Interviewer: What holds this 85-residue minibinder against its target, a DUF4406 domain-containing protein from Gammaproteobacteria?

Target: MRKKIYIAGPMSGIPEFNKPAFISKASELEQEGYIVLNPAILPNGMTWEEYMYICIPMVSVADEIYMLKGWEESKGASIEHREALSMGKSVIYEC

Starting design: VKLSESFTEFATEILRKRRGLSIRARLLLLMFIVDLEEAAKSKDYDKKFREIRKEYMERAKKFGDEAEEVAEAIQLIFDEAMKDQ

Designer: Mostly binder helix 2, where Ile23, Leu27, Leu30, Met31 and Val34 cover a helical surface including target Trp48, Met52, Tyr53 and Ile79. Binder Arg26, Asp35, Glu37 and Arg59 form salt bridges with target Glu83, Lys75, Arg82 and Glu49, respectively. Helix 1 adds Thr12 and Leu15. All structures and binding changes here are computed predictions, unconfirmed by measurement.

Interviewer: What do the binder mutations R16K, L30V and M31V do?

Designer: They are computed to be strongly unfavorable. No reliable binding pose emerges, perhaps because the shorter valines cover target Ile79 less well.

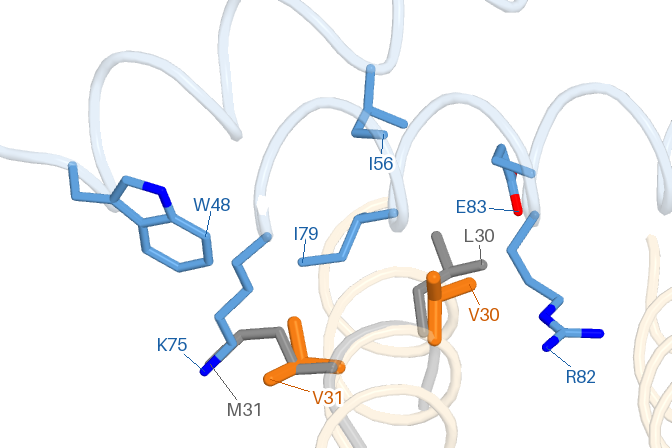
L30V and M31V near target Trp48 and Ile79, with old side chains gray, new ones orange and target residues blue. These views use one predicted model apiece and draw its polar contacts as dashes; the description keeps to bonds found in a majority of the models.

Interviewer: And R19T with M31V?

Designer: That is expected to reduce affinity. Binder loop position 19 loses a glancing contact, while Val31 still meets target Trp48 and Ile79, so the contacts explain little.

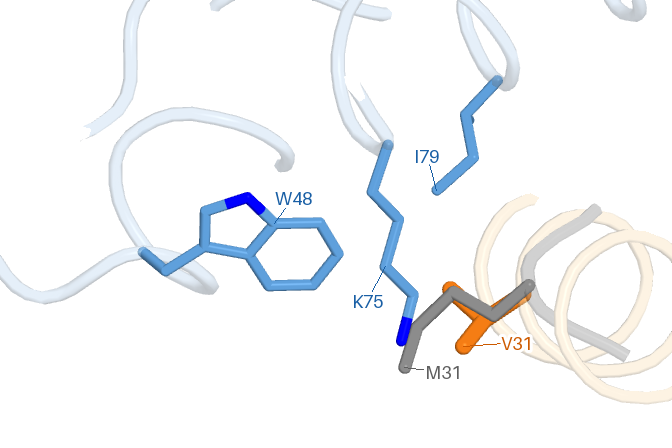
M31V beside target Trp48, Lys75 and Ile79.

Interviewer: What about T8R and L27V?

Designer: They are computed to be unfavorable. Binder Arg8 gains a backbone hydrogen bond with target Arg82, but position 27 trades target Met52 for Tyr53 and Ile56, possibly a poorer fit.

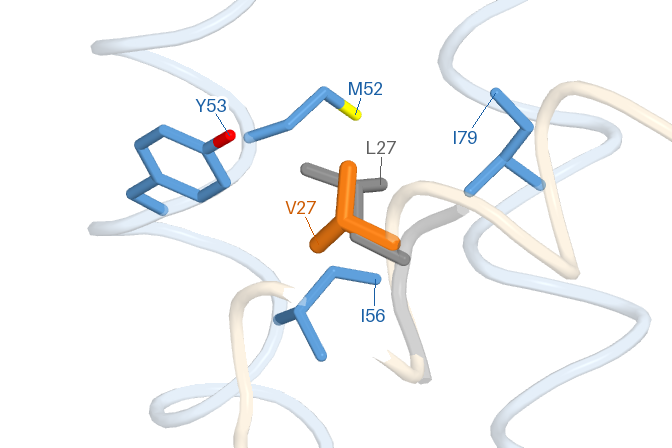
L27V near target Met52, Tyr53 and Ile56.

Interviewer: R24V with Y56F?

Designer: The pair is expected to reduce affinity. Position 24 keeps target Tyr53, and binder helix 3 loses only a faint touch on target Lys75. Arginine's long chain may cover the tyrosine ring better.

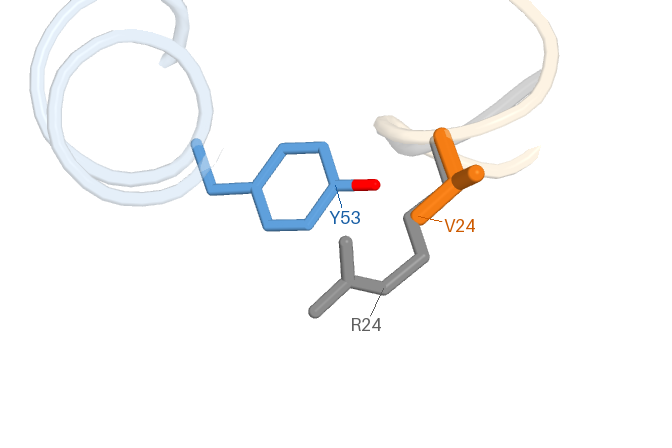
R24V beside target Tyr53.

Interviewer: How do L15Y, R24I and L27Y fare?

Designer: They are computed to be highly unfavorable, with no dependable placement. Bulky tyrosines may not fit where leucines met target Arg82, Ser86 and Met52.

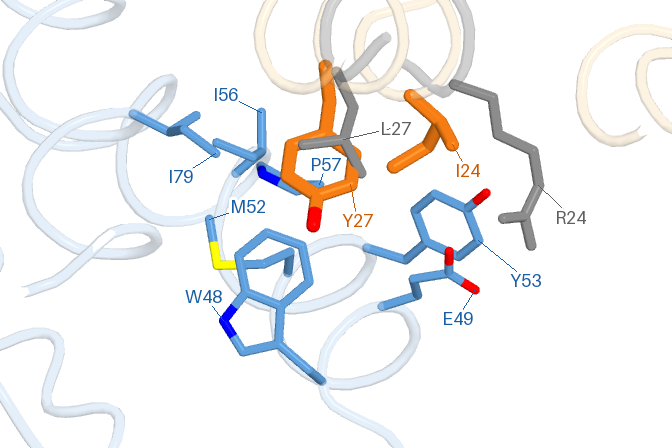
L27Y and R24I near target Met52 and Tyr53.

Interviewer: And T12Q with E37Y?

Designer: This mutant is expected to reduce affinity sharply, and its position is uncertain. The original residues held target Arg82 by a hydrogen bond and a salt bridge, and tyrosine cannot supply glutamate's charge.

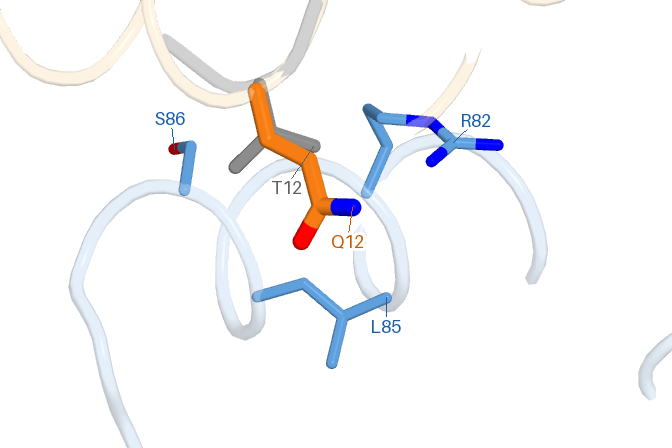
T12Q near target Arg82, Leu85 and Ser86.

Interviewer: What happens with R16Y, R19H and R24E?

Designer: They are computed to be very unfavorable. Light contacts around target Ser86 thin out, while binder Glu24 still meets target Tyr53. Removing three arginines shifts the charge considerably, but the contacts reveal no clear cause.

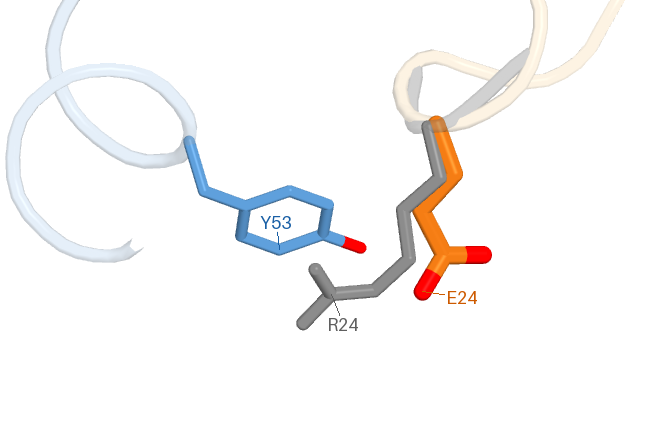
R24E beside target Tyr53.

Interviewer: I23T and L30Q?

Designer: Affinity is expected to stay about the same, so neither is kept. Binder Thr23 adds target Ile56. Binder Gln30 still lies against target Ile79 and hydrogen-bonds to Arg82 and Glu83, suggesting that a long polar chain can suit this partly charged spot.

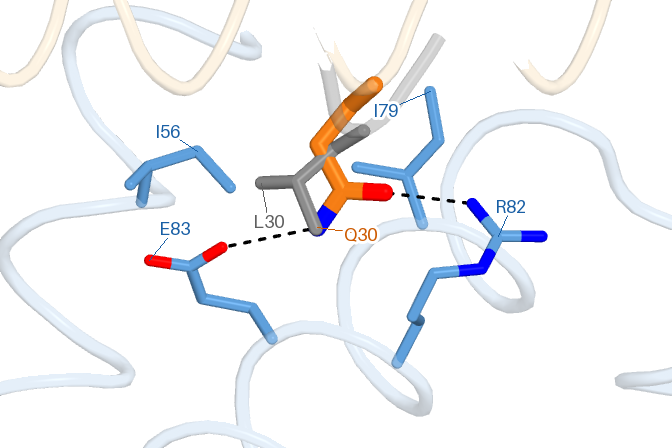
L30Q among target Ile79, Arg82 and Glu83.

Interviewer: What about R24P with L30A?

Designer: They are expected to reduce affinity greatly. Position 24 now only grazes target Tyr53, and position 30 scarcely reaches target Ile79, Arg82 and Glu83. Alanine probably leaves a gap, and proline may distort helix 2.

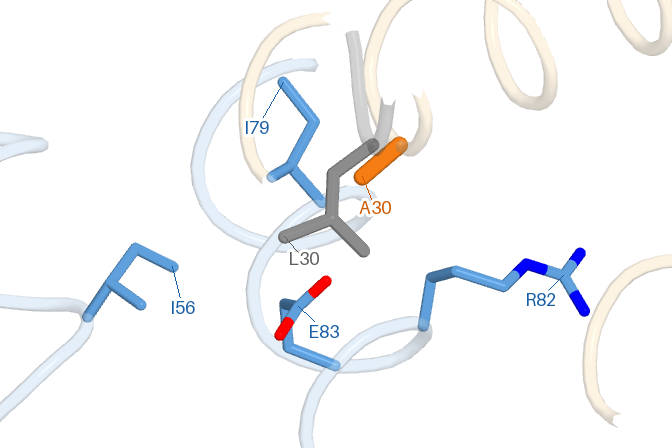
L30A near target Ile79, Arg82 and Glu83.

Interviewer: And R24V, M31F and E37Y?

Designer: The combination is computed to be strongly unfavorable, yielding no convincing complex. It removes the charge paired with target Arg82 and may crowd target Trp48 with a rigid ring.

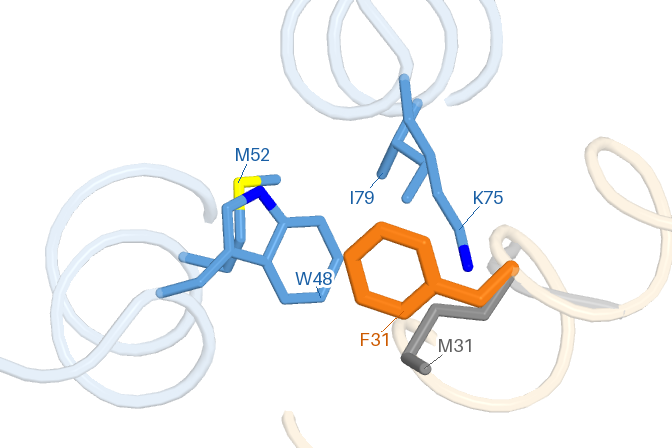
M31F, overlaid on the earlier design's pose, near target Trp48 and Ile79.

Interviewer: L15S with R26H?

Designer: That is expected to reduce affinity steeply, and the pose is unresolved. Serine offers little of leucine's packing against target Arg82 and Ser86, and histidine is unlikely to preserve the salt bridge to target Glu83.

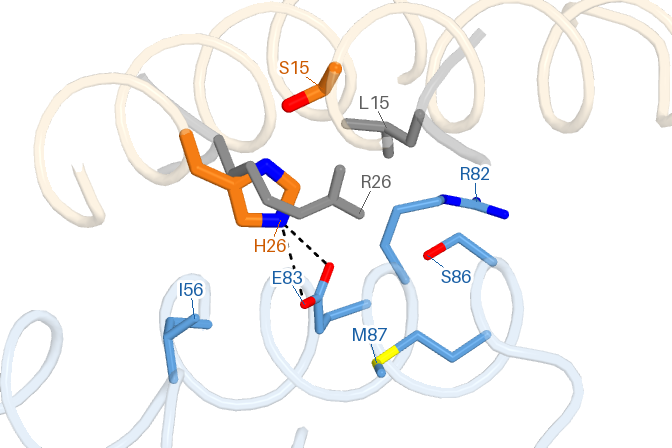
R26H and L15S near target Arg82, Glu83 and Ser86.

Interviewer: What about I23T with D65S?

Designer: This mutant is computed to be favorable and replaces the start as the best design so far. Binder Thr23 keeps target Tyr53 and Pro57 and adds Ile56, while loop position 65 stays off the interface. Elsewhere, binder Thr8 gains a backbone hydrogen bond with target Arg82. The smaller threonine may seat better, though neither mutation is tested alone.

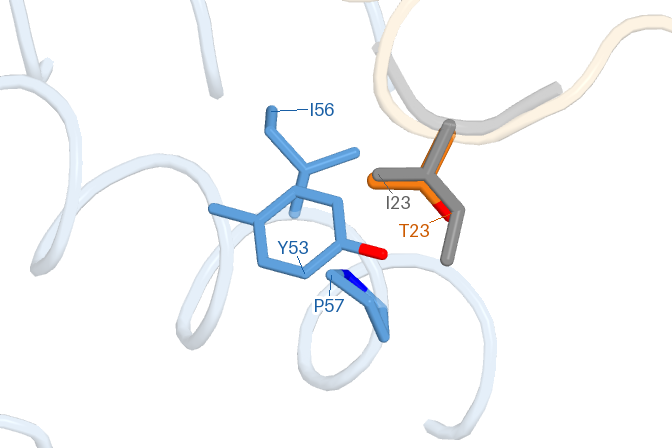
I23T beside target Tyr53, Ile56 and Pro57.

Interviewer: Building on that, R19W and M31W?

Designer: They are expected to reduce affinity substantially. Position 19 loses its hydrogen bond to the target Ser86 backbone. Binder Trp31 reaches target Lys75 and Ile79 besides Trp48, so more contact need not mean a better fit.

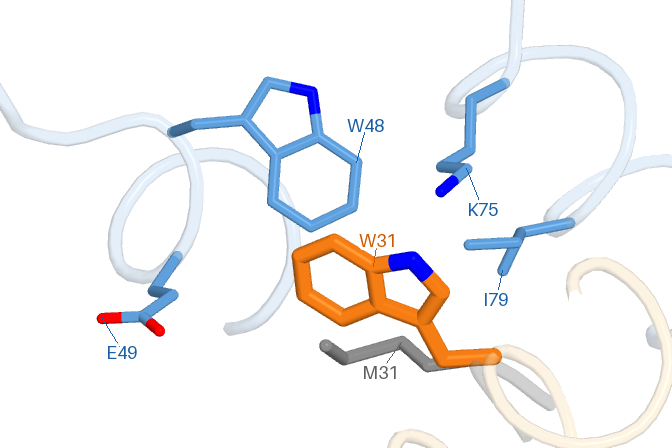
M31W near target Trp48, Lys75 and Ile79.

Interviewer: T12V, T23F and R26Y?

Designer: Together they are computed to be very unfavorable. Binder Val12 cannot hydrogen-bond to target Arg82 as threonine did, and position 23 trades target Pro57 for Met52. Binder Tyr26 replaces a salt bridge to target Glu83 with a hydrogen bond, although binder Arg19 takes up that bridge.

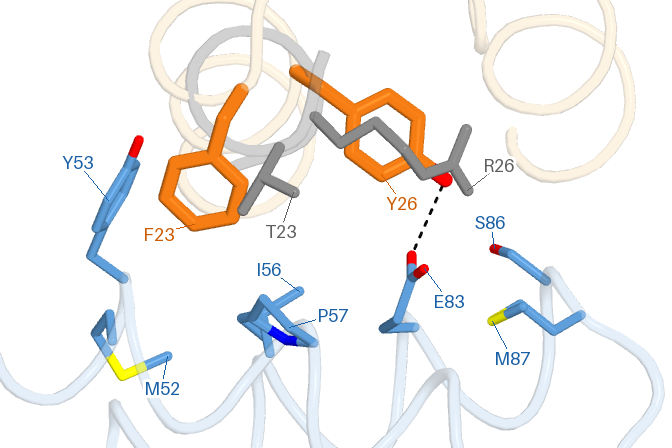
T23F and R26Y near target Met52, Tyr53 and Glu83.

Interviewer: How about L27I, I33M and E37M?

Designer: These are expected to reduce affinity severely, leaving no trustworthy pose. Losing the charge opposite target Arg82 is again a plausible cause, as is altered packing at target Met52.

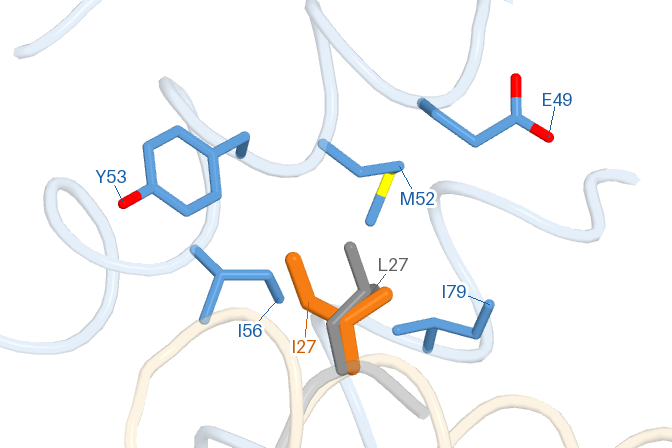
L27I near target Met52, Tyr53 and Ile56.

Interviewer: And T8S, R19A and K43P?

Designer: They are expected to enhance affinity greatly, and all three join the best design so far. Binder Ser8 keeps the backbone hydrogen bond with target Arg82 and adds another hydrogen bond to it. Binder Ala19 gives up target Ser86 and Met87, while binder Pro43 makes no lasting contact. Serine's hydroxyl or a stiffer loop could contribute, but the credit cannot be divided.

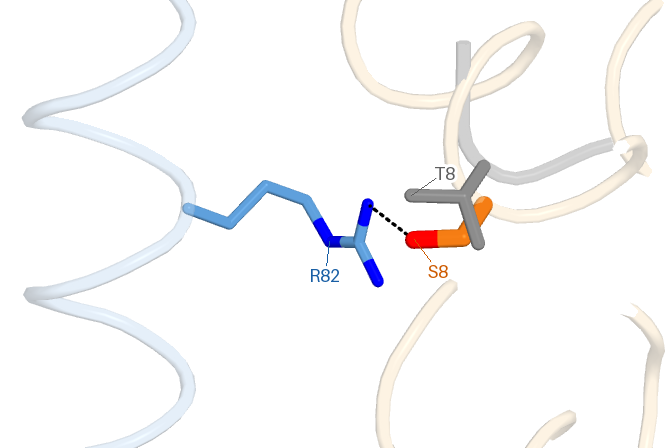
T8S beside target Arg82.

Interviewer: From there, R26H, I33L and V34Y?

Designer: They are computed to be highly unfavorable. Binder His26 hydrogen-bonds to target Glu83 without the salt bridge, which may be the cost. Position 33 retains target Arg82, and the larger binder Tyr34 adds target Ser78.

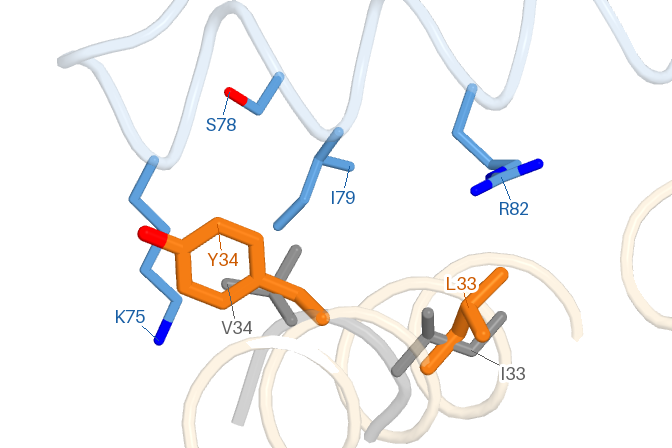
V34Y and I33L near target Lys75, Ser78, Ile79 and Arg82.

Interviewer: R24K with L27H?

Designer: This pair is expected to reduce affinity sharply. Contacts with target Tyr53 and Met52 persist, and binder His27 adds target Ile56. Burying a polar ring in that nonpolar patch may be costly.

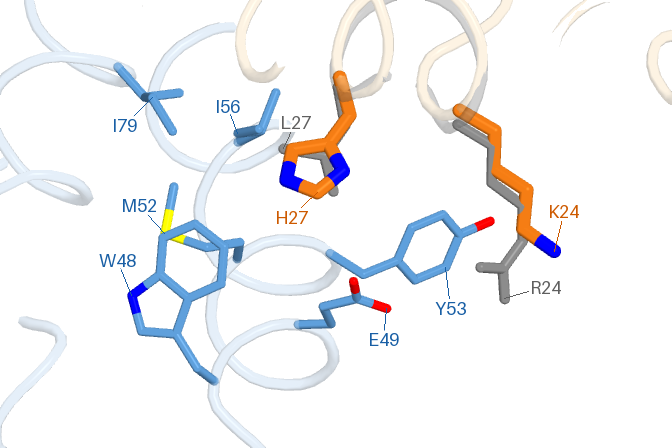
L27H and R24K near target Met52, Tyr53 and Ile56.

Interviewer: What about M31E, I33V and S42E?

Designer: They are computed to be roughly neutral and are not kept. Binder Glu31 retains target Trp48 and gains a salt bridge to Lys75, position 33 keeps target Arg82, and position 42 stays clear. Binder Thr12 and Arg16 lose contacts around target Leu85, perhaps cancelling the gain.

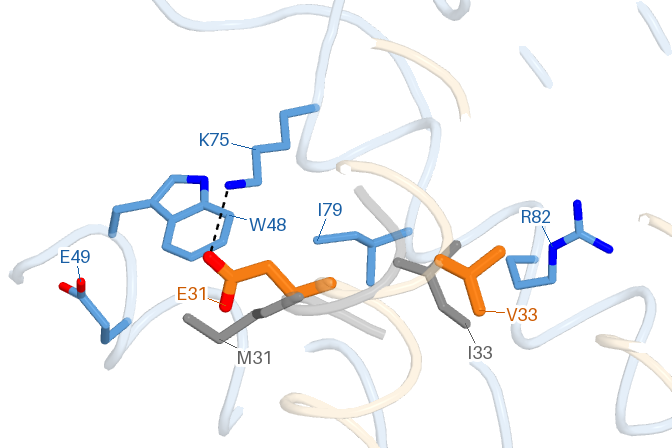
M31E and I33V near target Trp48, Lys75 and Arg82.

Interviewer: Which design is best overall?

Designer: The one carrying T8S, R19A, I23T, K43P and D65S, which has a confidently modelled interface and is expected to bind far better than the start.

Final design: VKLSESFSEFATEILRKRAGLSTRARLLLLMFIVDLEEAAKSPDYDKKFREIRKEYMERAKKFGSEAEEVAEAIQLIFDEAMKDQ

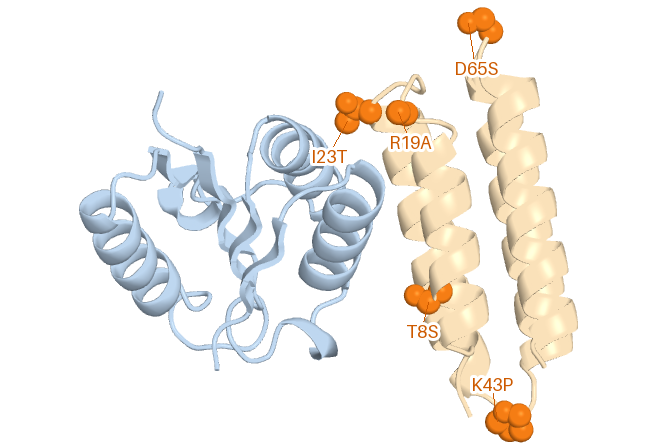
The final complex, with the target pale blue, the binder pale orange and mutated side chains as orange spheres.

Interviewer: So what does this target want from a binder?

Designer: The predictions favor a snug, largely nonpolar helix face bordered by polar partners. On the binder, that means leucine at 27 for target Met52, valine at 34 for target Ile79, and compact threonine at 23 with arginine at 24 for target Tyr53. Binder positions 30 and 31 suit leucine and methionine, with glutamine and glutamate, respectively, tolerated in combinations. Target Arg82 is best served by binder Ser8, Thr12 and Glu37, and target Glu83 by binder Arg26. The salt bridges from binder Asp35 and Arg59 persist but go untested.

Because the mutations come in groups, single-position lessons are inferences. Still, the predictions argue against removing the binder's charges at 26 or 37, shrinking 30, replacing 24 or 27, or putting aromatic rings at 23, 31 or 34.